# Nanobody design against a HEAT repeat protein

The target is a HEAT repeat domain-containing protein from Euryarchaeota, possibly a single domain of it.

Target sequence: MNGMLEESTGGNEQERWKAVSEMRRLGPQAVDYLIINLWDHDKMVRMAAVDALGSIGDPRAYEHLVSLIEDPDHDIRFACVNALGNLGDERATGPLKKACRDKNGYVRTIAAEILEKMLSAKKDSS

Starting nanobody, numbered sequentially along the chain: QVQLQESGGGLVQAGGSLRLSCAASGRVDSIKVMGWYRQAPGKERELVATIIDDGRTLYADSVRGRFTIARDNAKNTVYLQMNSLNPEDTAVYYCNAKIRDRSSGRNEEYWGQGTQVTVSS

This is the structural model for those sequences.
């Protein structure tokens, strides 16, 4: 555990990417380390952190994932929208509506699909 | 365009305490994460503690309960209070900052020059 977490914050970007990618199996214990890696200068490390946080599904990640909807890289924005969908947090409705107007077509498409699923789930519960 | 200035290192007896400081200057409004890393002779650099701009902190297992990281946003300074020091804490301690440049949206990383901490038995 400790060595994997240390690799996620040190070493070259390939070593950090590998360490971050494996963190999802640690579950909620890794959330704070993954949040730190959302700010890595390397795109692949950031994307791995987004994917891992989405897979873990811990609500502590919500506000940090939302902040990445404005990442300059559309791959990060796409991964972020997908991770928000995995969390299923209803607070994401506004951010997802914004992503439906993203300049990237793949981001718009996934945002619309996730938003529709969230809104359909609300109707069924009423 | 961020400069990091460390201070507070030195020689201390086992069981003693030190407080490290790291003052950031330049484009400090973009800083998202600050923290401390250390490197002992013959070892790789390792994380000691970090603090995110939302106040969330993280500690290496080897220092948890003994070290405390804190941030003074008014002074753009991060502190590491190191208590109950032992000889295994002997290392060069480096300040680190991760920023998001507002104009480009790119993430950048900066390191200080390092400060020596030596714990005698």
């Amino acid at each position: 555990m400790n060595g994997m977490l240390e690799e996620s914050t040190g070493g070259n970007e390939q070593e950090r990417w590998k360490a971050v990618s494996e963190m999802r199996r640690l579950g909620p214990q890794a959330v704070d380390y993954l949040i730190i890696n959302l700010w890595d200068h390397d795109k692949m490390v950031r994307m791995a952190a987004v994917d891992a946080l989405g897979s873990i599904g811990d609500p502590r990640a919500y506000e940090h994932l939302v902040s990445l909807i404005e990442d300059p890289d559309h791959d990060i924005r796409f991964a972020c929208v997908n991770a928000l969908g995995n969390l299923g947090d209803e607070r994401a409705t506004g951010p997802l509506k914004k992503a439906c107007r993203d300049k990237n077509g793949y981001v718009r498409t996934i945002a619309a699909e996730i938003l529709e699923k969230m809104l359909s789930a609300k109707k069924d519960s009423s | 365009q961020v400069q990091l200035q460390e201070s507070g290192g030195g020689l201390v007896q086992a069981g003693g305490s030190l407080r490290l400081s790291c003052a950031a200057s330049g484009r400090v409004d973009s800083i998202k994460v600050m923290g401390w890393y250390r490197q002992a002779p013959g070892k790789e650099r390792e994380l000691v503690a970090t603090i995110i701009d939302d106040g969330r902190t993280l500690y290496a297992d080897s220092v948890r309960g003994r070290f405390t990281i804190a941030r003074d946003n008014a002074k753009n300074t991060v502190y590491l209070q190191m208590n109950s020091l032992n000889p295994e804490d002997t290392a060069v301690y480096y300040c680190n900052a991760k920023i998001r440049d507002r104009s480009s949206g790119r993430n950048e990383e900066y390191w200080g020059q390092g400060t020596q901490v030596t714990v005698s038995s």

All structures and binding outcomes here are computed predictions, with no measurements behind them.

## Round 1

Q: The starting nanobody is the first parent, meaning the best design so far. What happens when its CDR1 lysine 32 changes to isoleucine?

A: Predicted affinity falls. Lys32 lies against target Trp39, whereas the variant cannot be placed reliably. Lysine's long, flexible chain may fit an aromatic ring better than a branched one does. The parent stays.

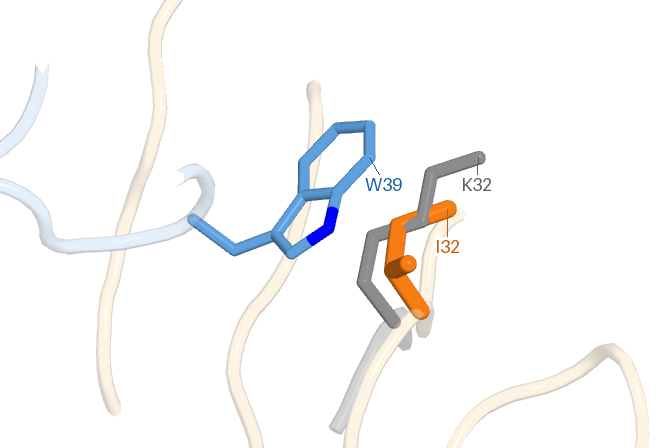
Lysine 32 to isoleucine beside target Trp39, with the old side chain gray, the new one orange and the target blue. Dashes in these pictures mark polar contacts in a single prediction; the description keeps to bonds found in a majority of the models.

## Round 2

Q: What follows from changing arginine 56 to isoleucine in the binder's CDR2?

A: Predicted affinity rises. Arg56 forms a salt bridge with target Asp32. Isoleucine gives that up but still rests on Asp32 and adds target Ile35 as the pose shifts. Nonpolar packing on this helix seems worth more than the charge pair. The Ile56 variant becomes the parent.

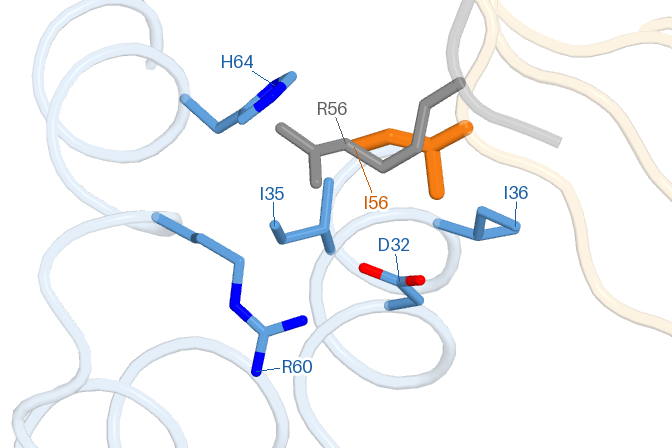
Arginine 56 to isoleucine, with target Asp32, Ile35, Ile36, Arg60 and His64.

## Round 3

Q: How does the binder fare with isoleucine 56 to valine in CDR2, plus lysine 98 to leucine and arginine 100 to tyrosine in CDR3?

A: Predicted affinity falls sharply. In the parent, Ile56 meets target Asp32 and Ile35, Lys98 meets Trp39 and Asp40, and Arg100 lies on Trp39 while pairing with Asp71. The variant has no dependable pose, and this round cannot separate the replacements. None is kept.

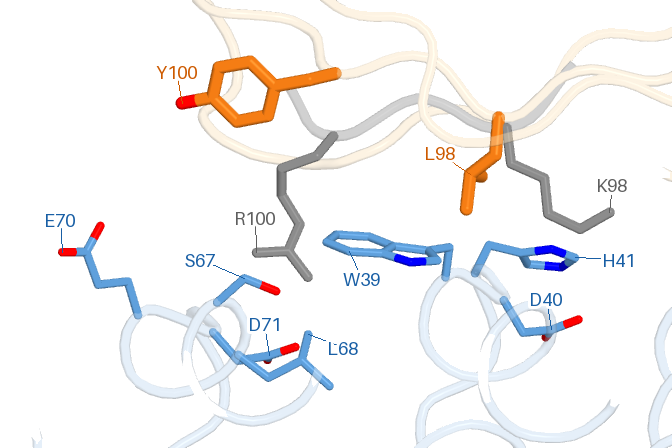
Arginine 100 to tyrosine and lysine 98 to leucine, laid onto the parent's pose near target Trp39, Asp40 and Asp71.

## Round 4

Q: What is the effect of isoleucine 52 to leucine in the binder's CDR2?

A: Predicted affinity holds about steady. Ile52 only grazes target Ile35, Trp39 and His64, while leucine settles against Trp39. That closer contact brings no evident benefit, so Ile52 remains.

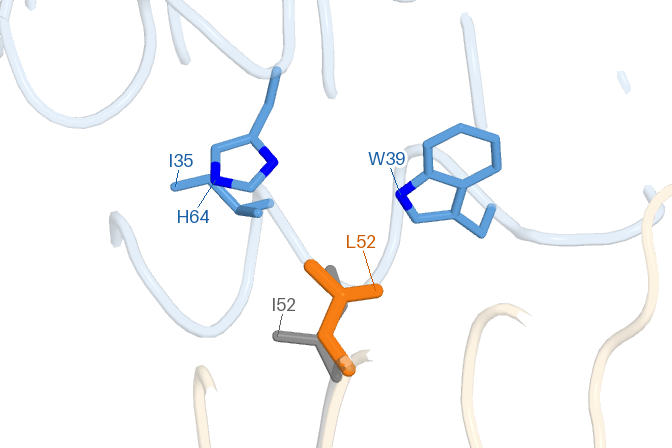
Isoleucine 52 to leucine, with target Ile35, Trp39 and His64.

## Round 5

Q: What comes of leucine 58 to tryptophan in the binder's CDR2, with arginine 100 to tryptophan and glutamate 109 to asparagine in CDR3?

A: Together they make predicted affinity fall. The parent's Leu58 covers target Tyr33 and Ile36, Arg100 engages Trp39 and Asp71, and Glu109 hydrogen-bonds to His41. The variant's placement is uncertain. Bulky rings may crowd the interface, or the lost polar bonds may matter. The parent stands.

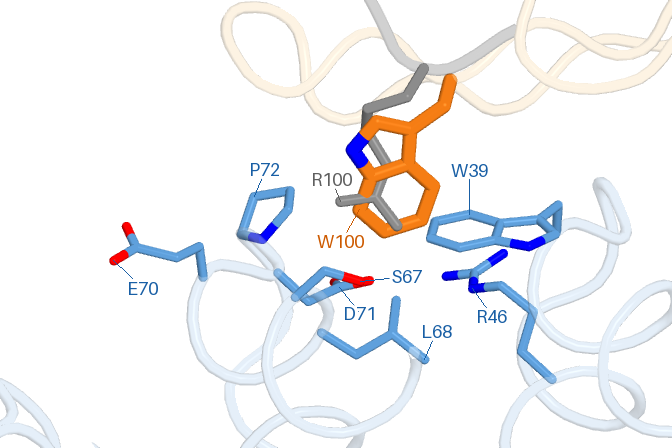
Arginine 100 to tryptophan, near target Trp39, Arg46, Asp71 and Pro72.

## Round 6

Q: What happens with isoleucine 56 to threonine in the binder's CDR2?

A: Predicted affinity falls. Threonine keeps the contact with target Asp32 but loses Ile35. Elsewhere, binder Lys98 and Glu109 stop packing against target Asp40 and His41, respectively. A shorter, more polar side chain probably covers the helix less well, so Ile56 stays.

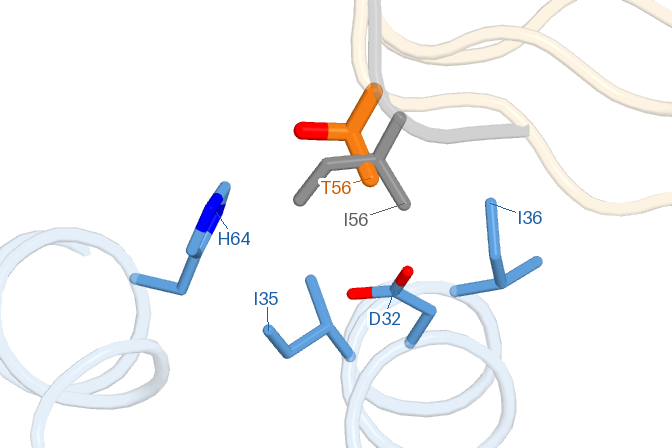
Isoleucine 56 to threonine, with target Asp32, Ile35, Ile36 and His64.

## Round 7

Q: How does arginine 106 to tyrosine, in the binder's CDR3, compare with the parent?

A: There is little change in predicted affinity. Either side chain just brushes target Pro72, suggesting a peripheral position. Binder Lys98 and Glu109 lose their packing on target Asp40 and His41 here too, so those losses alone may not explain round 6. Arg106 is retained.

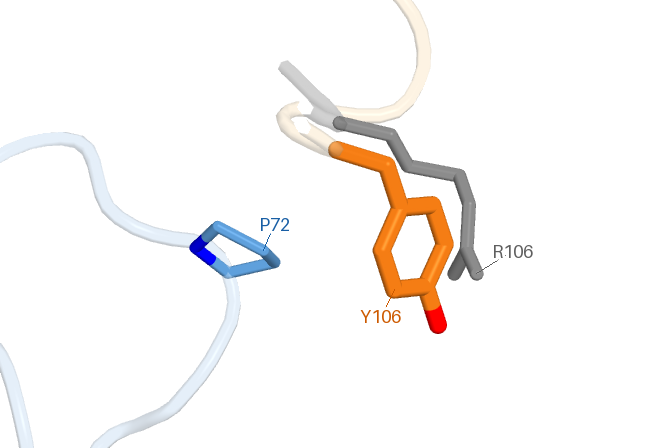
Arginine 106 to tyrosine, beside target Pro72.

## Round 8

Q: What does asparagine 107 to valine do in the binder's CDR3?

A: It makes predicted affinity rise. Asn107 sits loosely by target Leu38, Trp39, Asp40, His41 and Arg46. In a shifted pose, valine nestles against Trp39, Asp40, His41 and Arg46, where a helix gives way to a loop. Even charged residues offer nonpolar carbon surfaces, which a compact branched side chain plausibly fits. Val107 is carried forward.

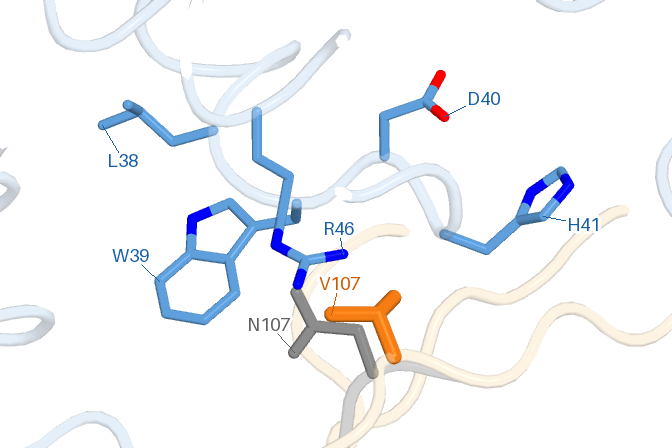
Asparagine 107 to valine, with target Leu38, Trp39, Asp40, His41 and Arg46.

## Round 9

Q: What is the result of lysine 98 to leucine alone, in the binder's CDR3?

A: Predicted affinity falls steeply. Lys98 rests against target Asp40, and with leucine no trustworthy pose emerges. Lysine's reach or positive charge may suit this acidic neighbor. The replacement could also account for round 3, although that parent differed. Lys98 stays.

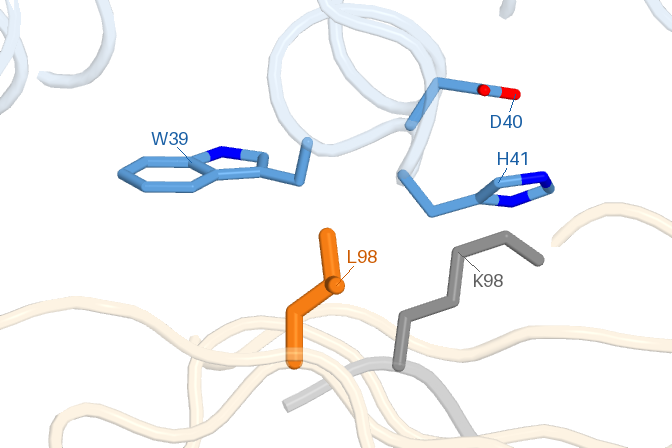
Lysine 98 to leucine, near target Trp39, Asp40 and His41.

## Round 10

Q: What follows from valine 107 to leucine in the binder's CDR3?

A: A large fall in predicted affinity follows. Leucine keeps target Trp39 but loses valine's contacts with Asp40, His41 and Arg46. The pose shifts, bringing binder Ile52 onto target His64 without making up the loss. Since valine outperforms both asparagine and leucine, this site appears to select for shape as well as nonpolar character. Val107 remains.

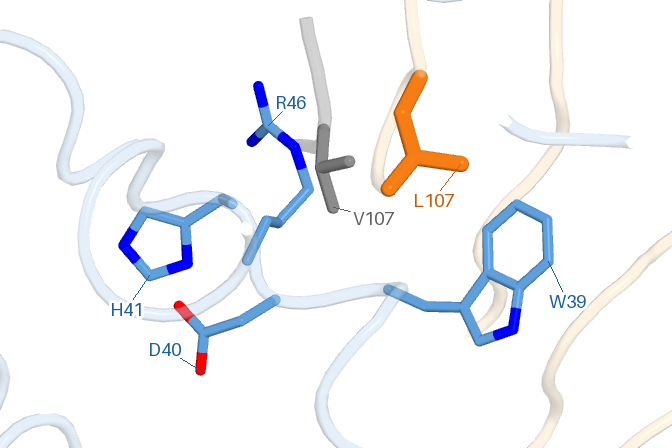
Valine 107 to leucine, with target Trp39, Asp40, His41 and Arg46.

## Round 11

Q: How does the binder respond to valine 33 to alanine in CDR1, with arginine 100 to aspartate and tyrosine 110 to serine in CDR3?

A: Predicted affinity falls a long way. The parent's Val33 and Arg100 both lie against target Trp39, with Arg100 also near the like-charged Arg46, while Tyr110 has no lasting target contact. The variant cannot be positioned with confidence. Shorter side chains may uncover Trp39, and aspartate may repel target Asp71, but neither cause is isolated. The parent is unchanged.

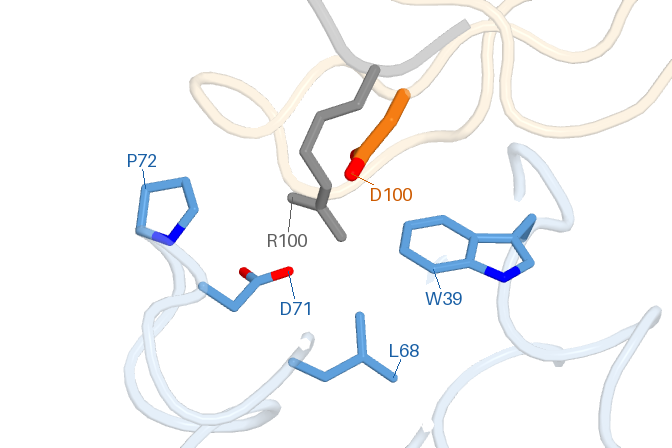
Arginine 100 to aspartate, laid onto the parent's pose near target Trp39, Leu68, Asp71 and Pro72.

## Round 12

Q: What comes of pairing lysine 98 to valine with tyrosine 110 to glutamate in the binder's CDR3?

A: The pair brings a steep fall in predicted affinity. Lys98 touches target Asp40 in the parent, Tyr110 has no steady partner, and the variant's pose is unreliable. Round 9 makes the loss of lysine a likely cause, though Tyr110 could also support the loop's shape. Neither replacement is kept.

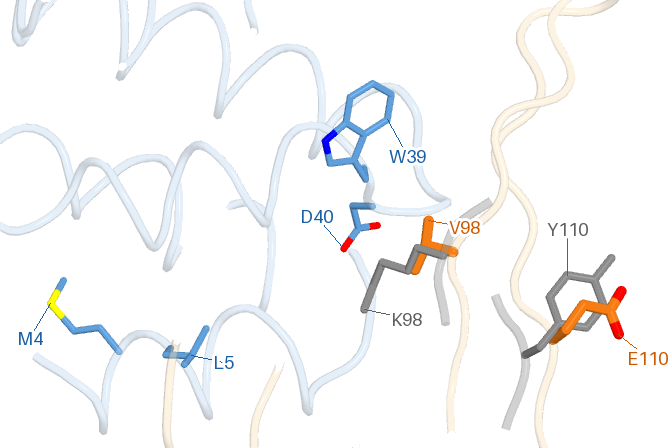
Lysine 98 to valine and tyrosine 110 to glutamate, with target Met4, Leu5, Trp39 and Asp40.

## Round 13

Q: What happens with leucine 58 to valine in the binder's CDR2 and glutamate 108 to aspartate in CDR3?

A: Predicted affinity rises. Val58 preserves leucine's contacts with target Tyr33 and Ile36 and adds Asp32 as the pose shifts. Neither acidic residue at binder position 108 touches the target consistently. A smaller side chain at 58 may let CDR2 sit closer to the helix, but its effect is not tested alone. Both replacements enter the parent.

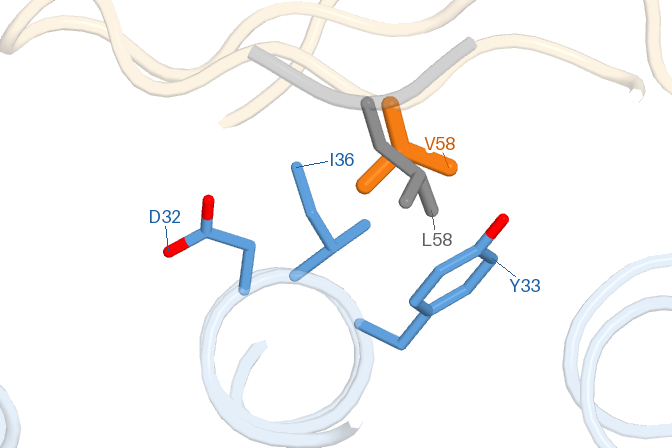
Leucine 58 to valine, with target Asp32, Tyr33 and Ile36.

## Round 14

Q: How does the binder fare with isoleucine 52 to threonine in CDR2, plus arginine 100 to tyrosine and serine 104 to threonine in CDR3?

A: With this combination, predicted affinity rises. Tyr100 stays against target Trp39 and trades arginine's salt bridge to Asp71 for a hydrogen bond. The backbone of binder Gly105 gains a hydrogen bond to target Arg46. Thr52 only skims target Ile35 and Ile36, where isoleucine lay against Ile36, and Thr104, like serine, hardly reaches Pro72.

Tyrosine's ring and hydroxyl plausibly suit an aromatic and an acidic neighbor. Credit cannot be assigned singly, but Tyr100, also present in round 3, is evidently acceptable in this setting. All three replacements are carried forward.

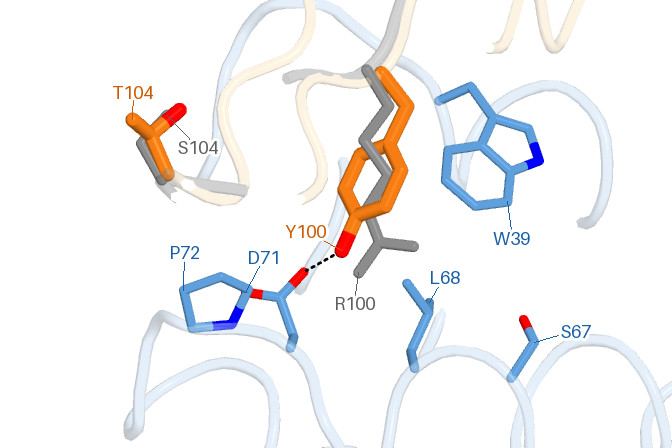
Arginine 100 to tyrosine and serine 104 to threonine, near target Trp39, Asp71 and Pro72.

## Round 15

Q: What is the effect of lysine 32 to phenylalanine in the binder's CDR1?

A: Predicted affinity falls sharply. Lys32 lies along target Trp39, but phenylalanine yields no convincing pose. With both isoleucine and phenylalanine faring poorly, the position seems to need lysine's flexibility or charged tip, and the contacts do not say which. Lys32 stays.

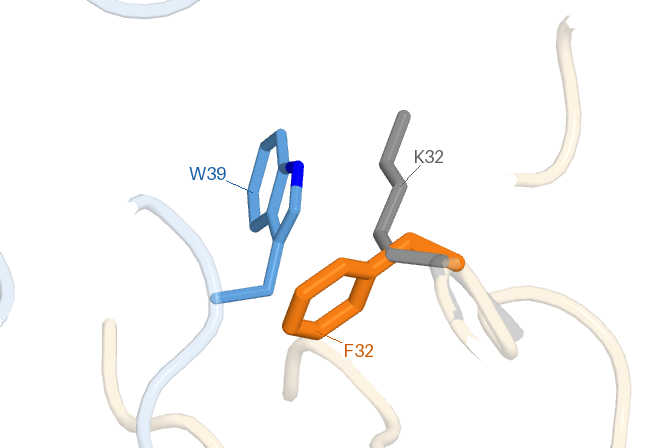
Lysine 32 to phenylalanine, laid onto the parent's pose beside target Trp39.

## Round 16

Q: What does serine 103 to valine do in the binder's CDR3?

A: It leaves predicted affinity about level. Both residues make only glancing contact with target Pro72, so the added nonpolar surface probably has little to rest on. The parent keeps Ser103.

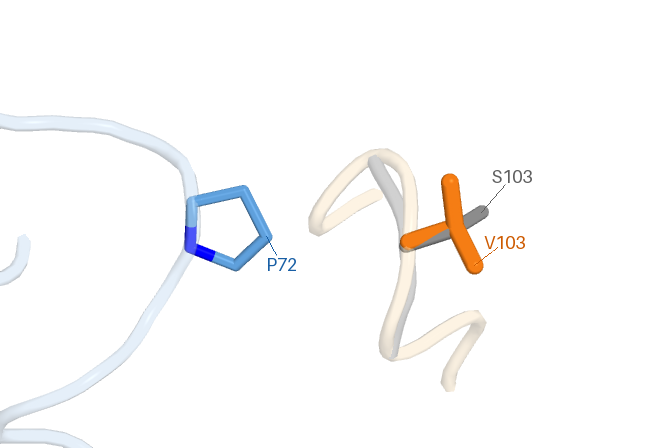
Serine 103 to valine, beside target Pro72.

## Round 17

Q: What follows from aspartate 54 to glutamate in the binder's CDR2?

A: Predicted affinity hardly moves. Asp54 hydrogen-bonds to target His64, which the longer glutamate merely grazes. Meanwhile, binder Thr52 and Glu109 pack against target Ile36 and His41, respectively, and the backbone of binder Tyr59 hydrogen-bonds to target Tyr33. These gains may offset the lost bond. Asp54 remains.

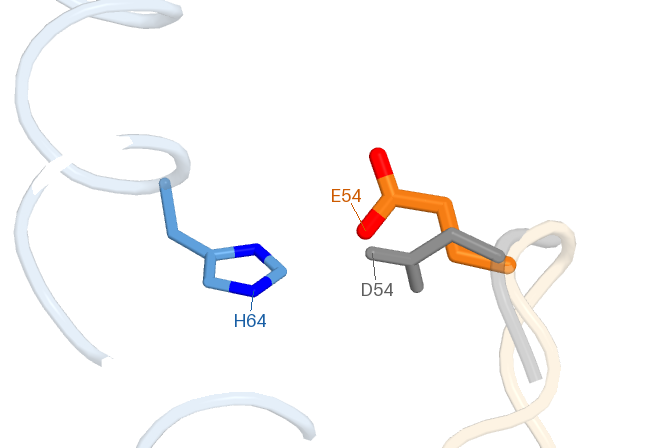
Aspartate 54 to glutamate, beside target His64.

## Round 18

Q: What happens with serine 103 to arginine in the binder's CDR3?

A: Predicted affinity is essentially unchanged. Arginine, like serine, scarcely meets target Pro72, and a new contact between binder framework Asp61 and target Asn2 brings no clear gain. Position 103 appears tolerant, and the parent is retained.

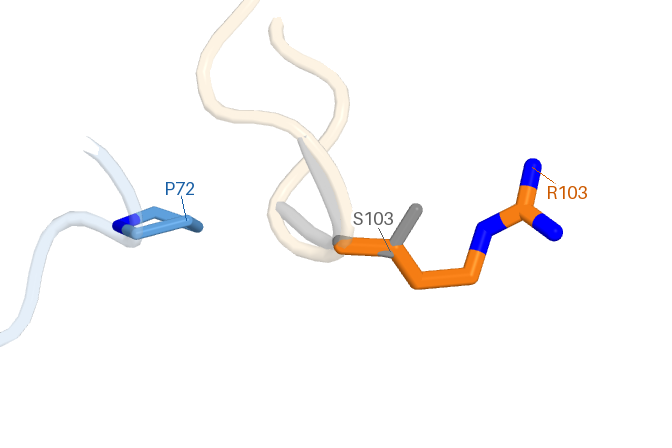
Serine 103 to arginine, beside target Pro72.

## The final design

The best design comes from round 14, with a confidently modelled interface and predicted affinity far above the start. It carries Thr52, Ile56, Val58, Tyr100, Thr104, Val107 and Asp108 as replacements.

Final sequence: QVQLQESGGGLVQAGGSLRLSCAASGRVDSIKVMGWYRQAPGKERELVATITDDGITVYADSVRGRFTIARDNAKNTVYLQMNSLNPEDTAVYYCNAKIYDRSTGRVDEYWGQGTQVTVSS

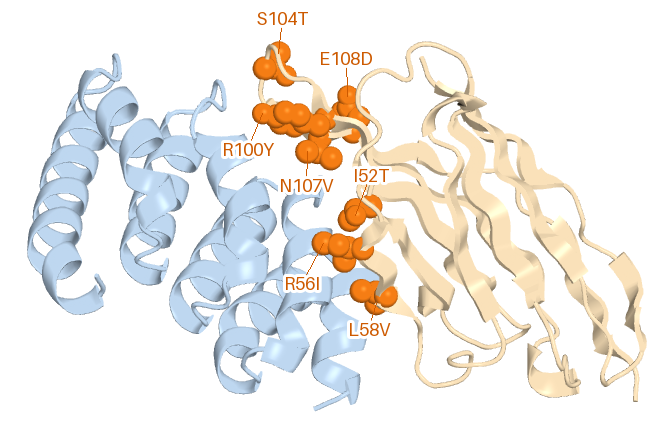
The final complex, with the target pale blue, the binder pale orange and side chains that differ from the start shown as orange spheres.

## What this target wants

The predictions favor surrounding target Trp39 with binder Lys32, Val33, Tyr100 and Val107. Position 107 does best with a compact, branched, nonpolar side chain that also reaches target Asp40, His41 and Arg46. At 100, tyrosine offers a ring for Trp39 and a hydrogen bond to target Asp71, though its support comes from a combined change.

Along the target's helical surface, the predictions favor binder Ile56 against Asp32, Ile35 and His64 and, less certainly, a small Val58 against Asp32 and Tyr33. Binder Asp54, the Gly105 backbone and framework Asp61 add hydrogen bonds to target His64, Arg46 and Asn2, respectively, while framework Leu47 rests on target Thr9. Binder positions 52, 54, 103 and 106 tolerate the alternatives tried.

The predictions argue against swapping binder Lys32 or Lys98 for nonpolar residues, even though Lys98 is not among the final model's main contacts. They also disfavor threonine or arginine at 56 and leucine at 107. Overall, they favor nonpolar side chains only where size and shape match the target's surface.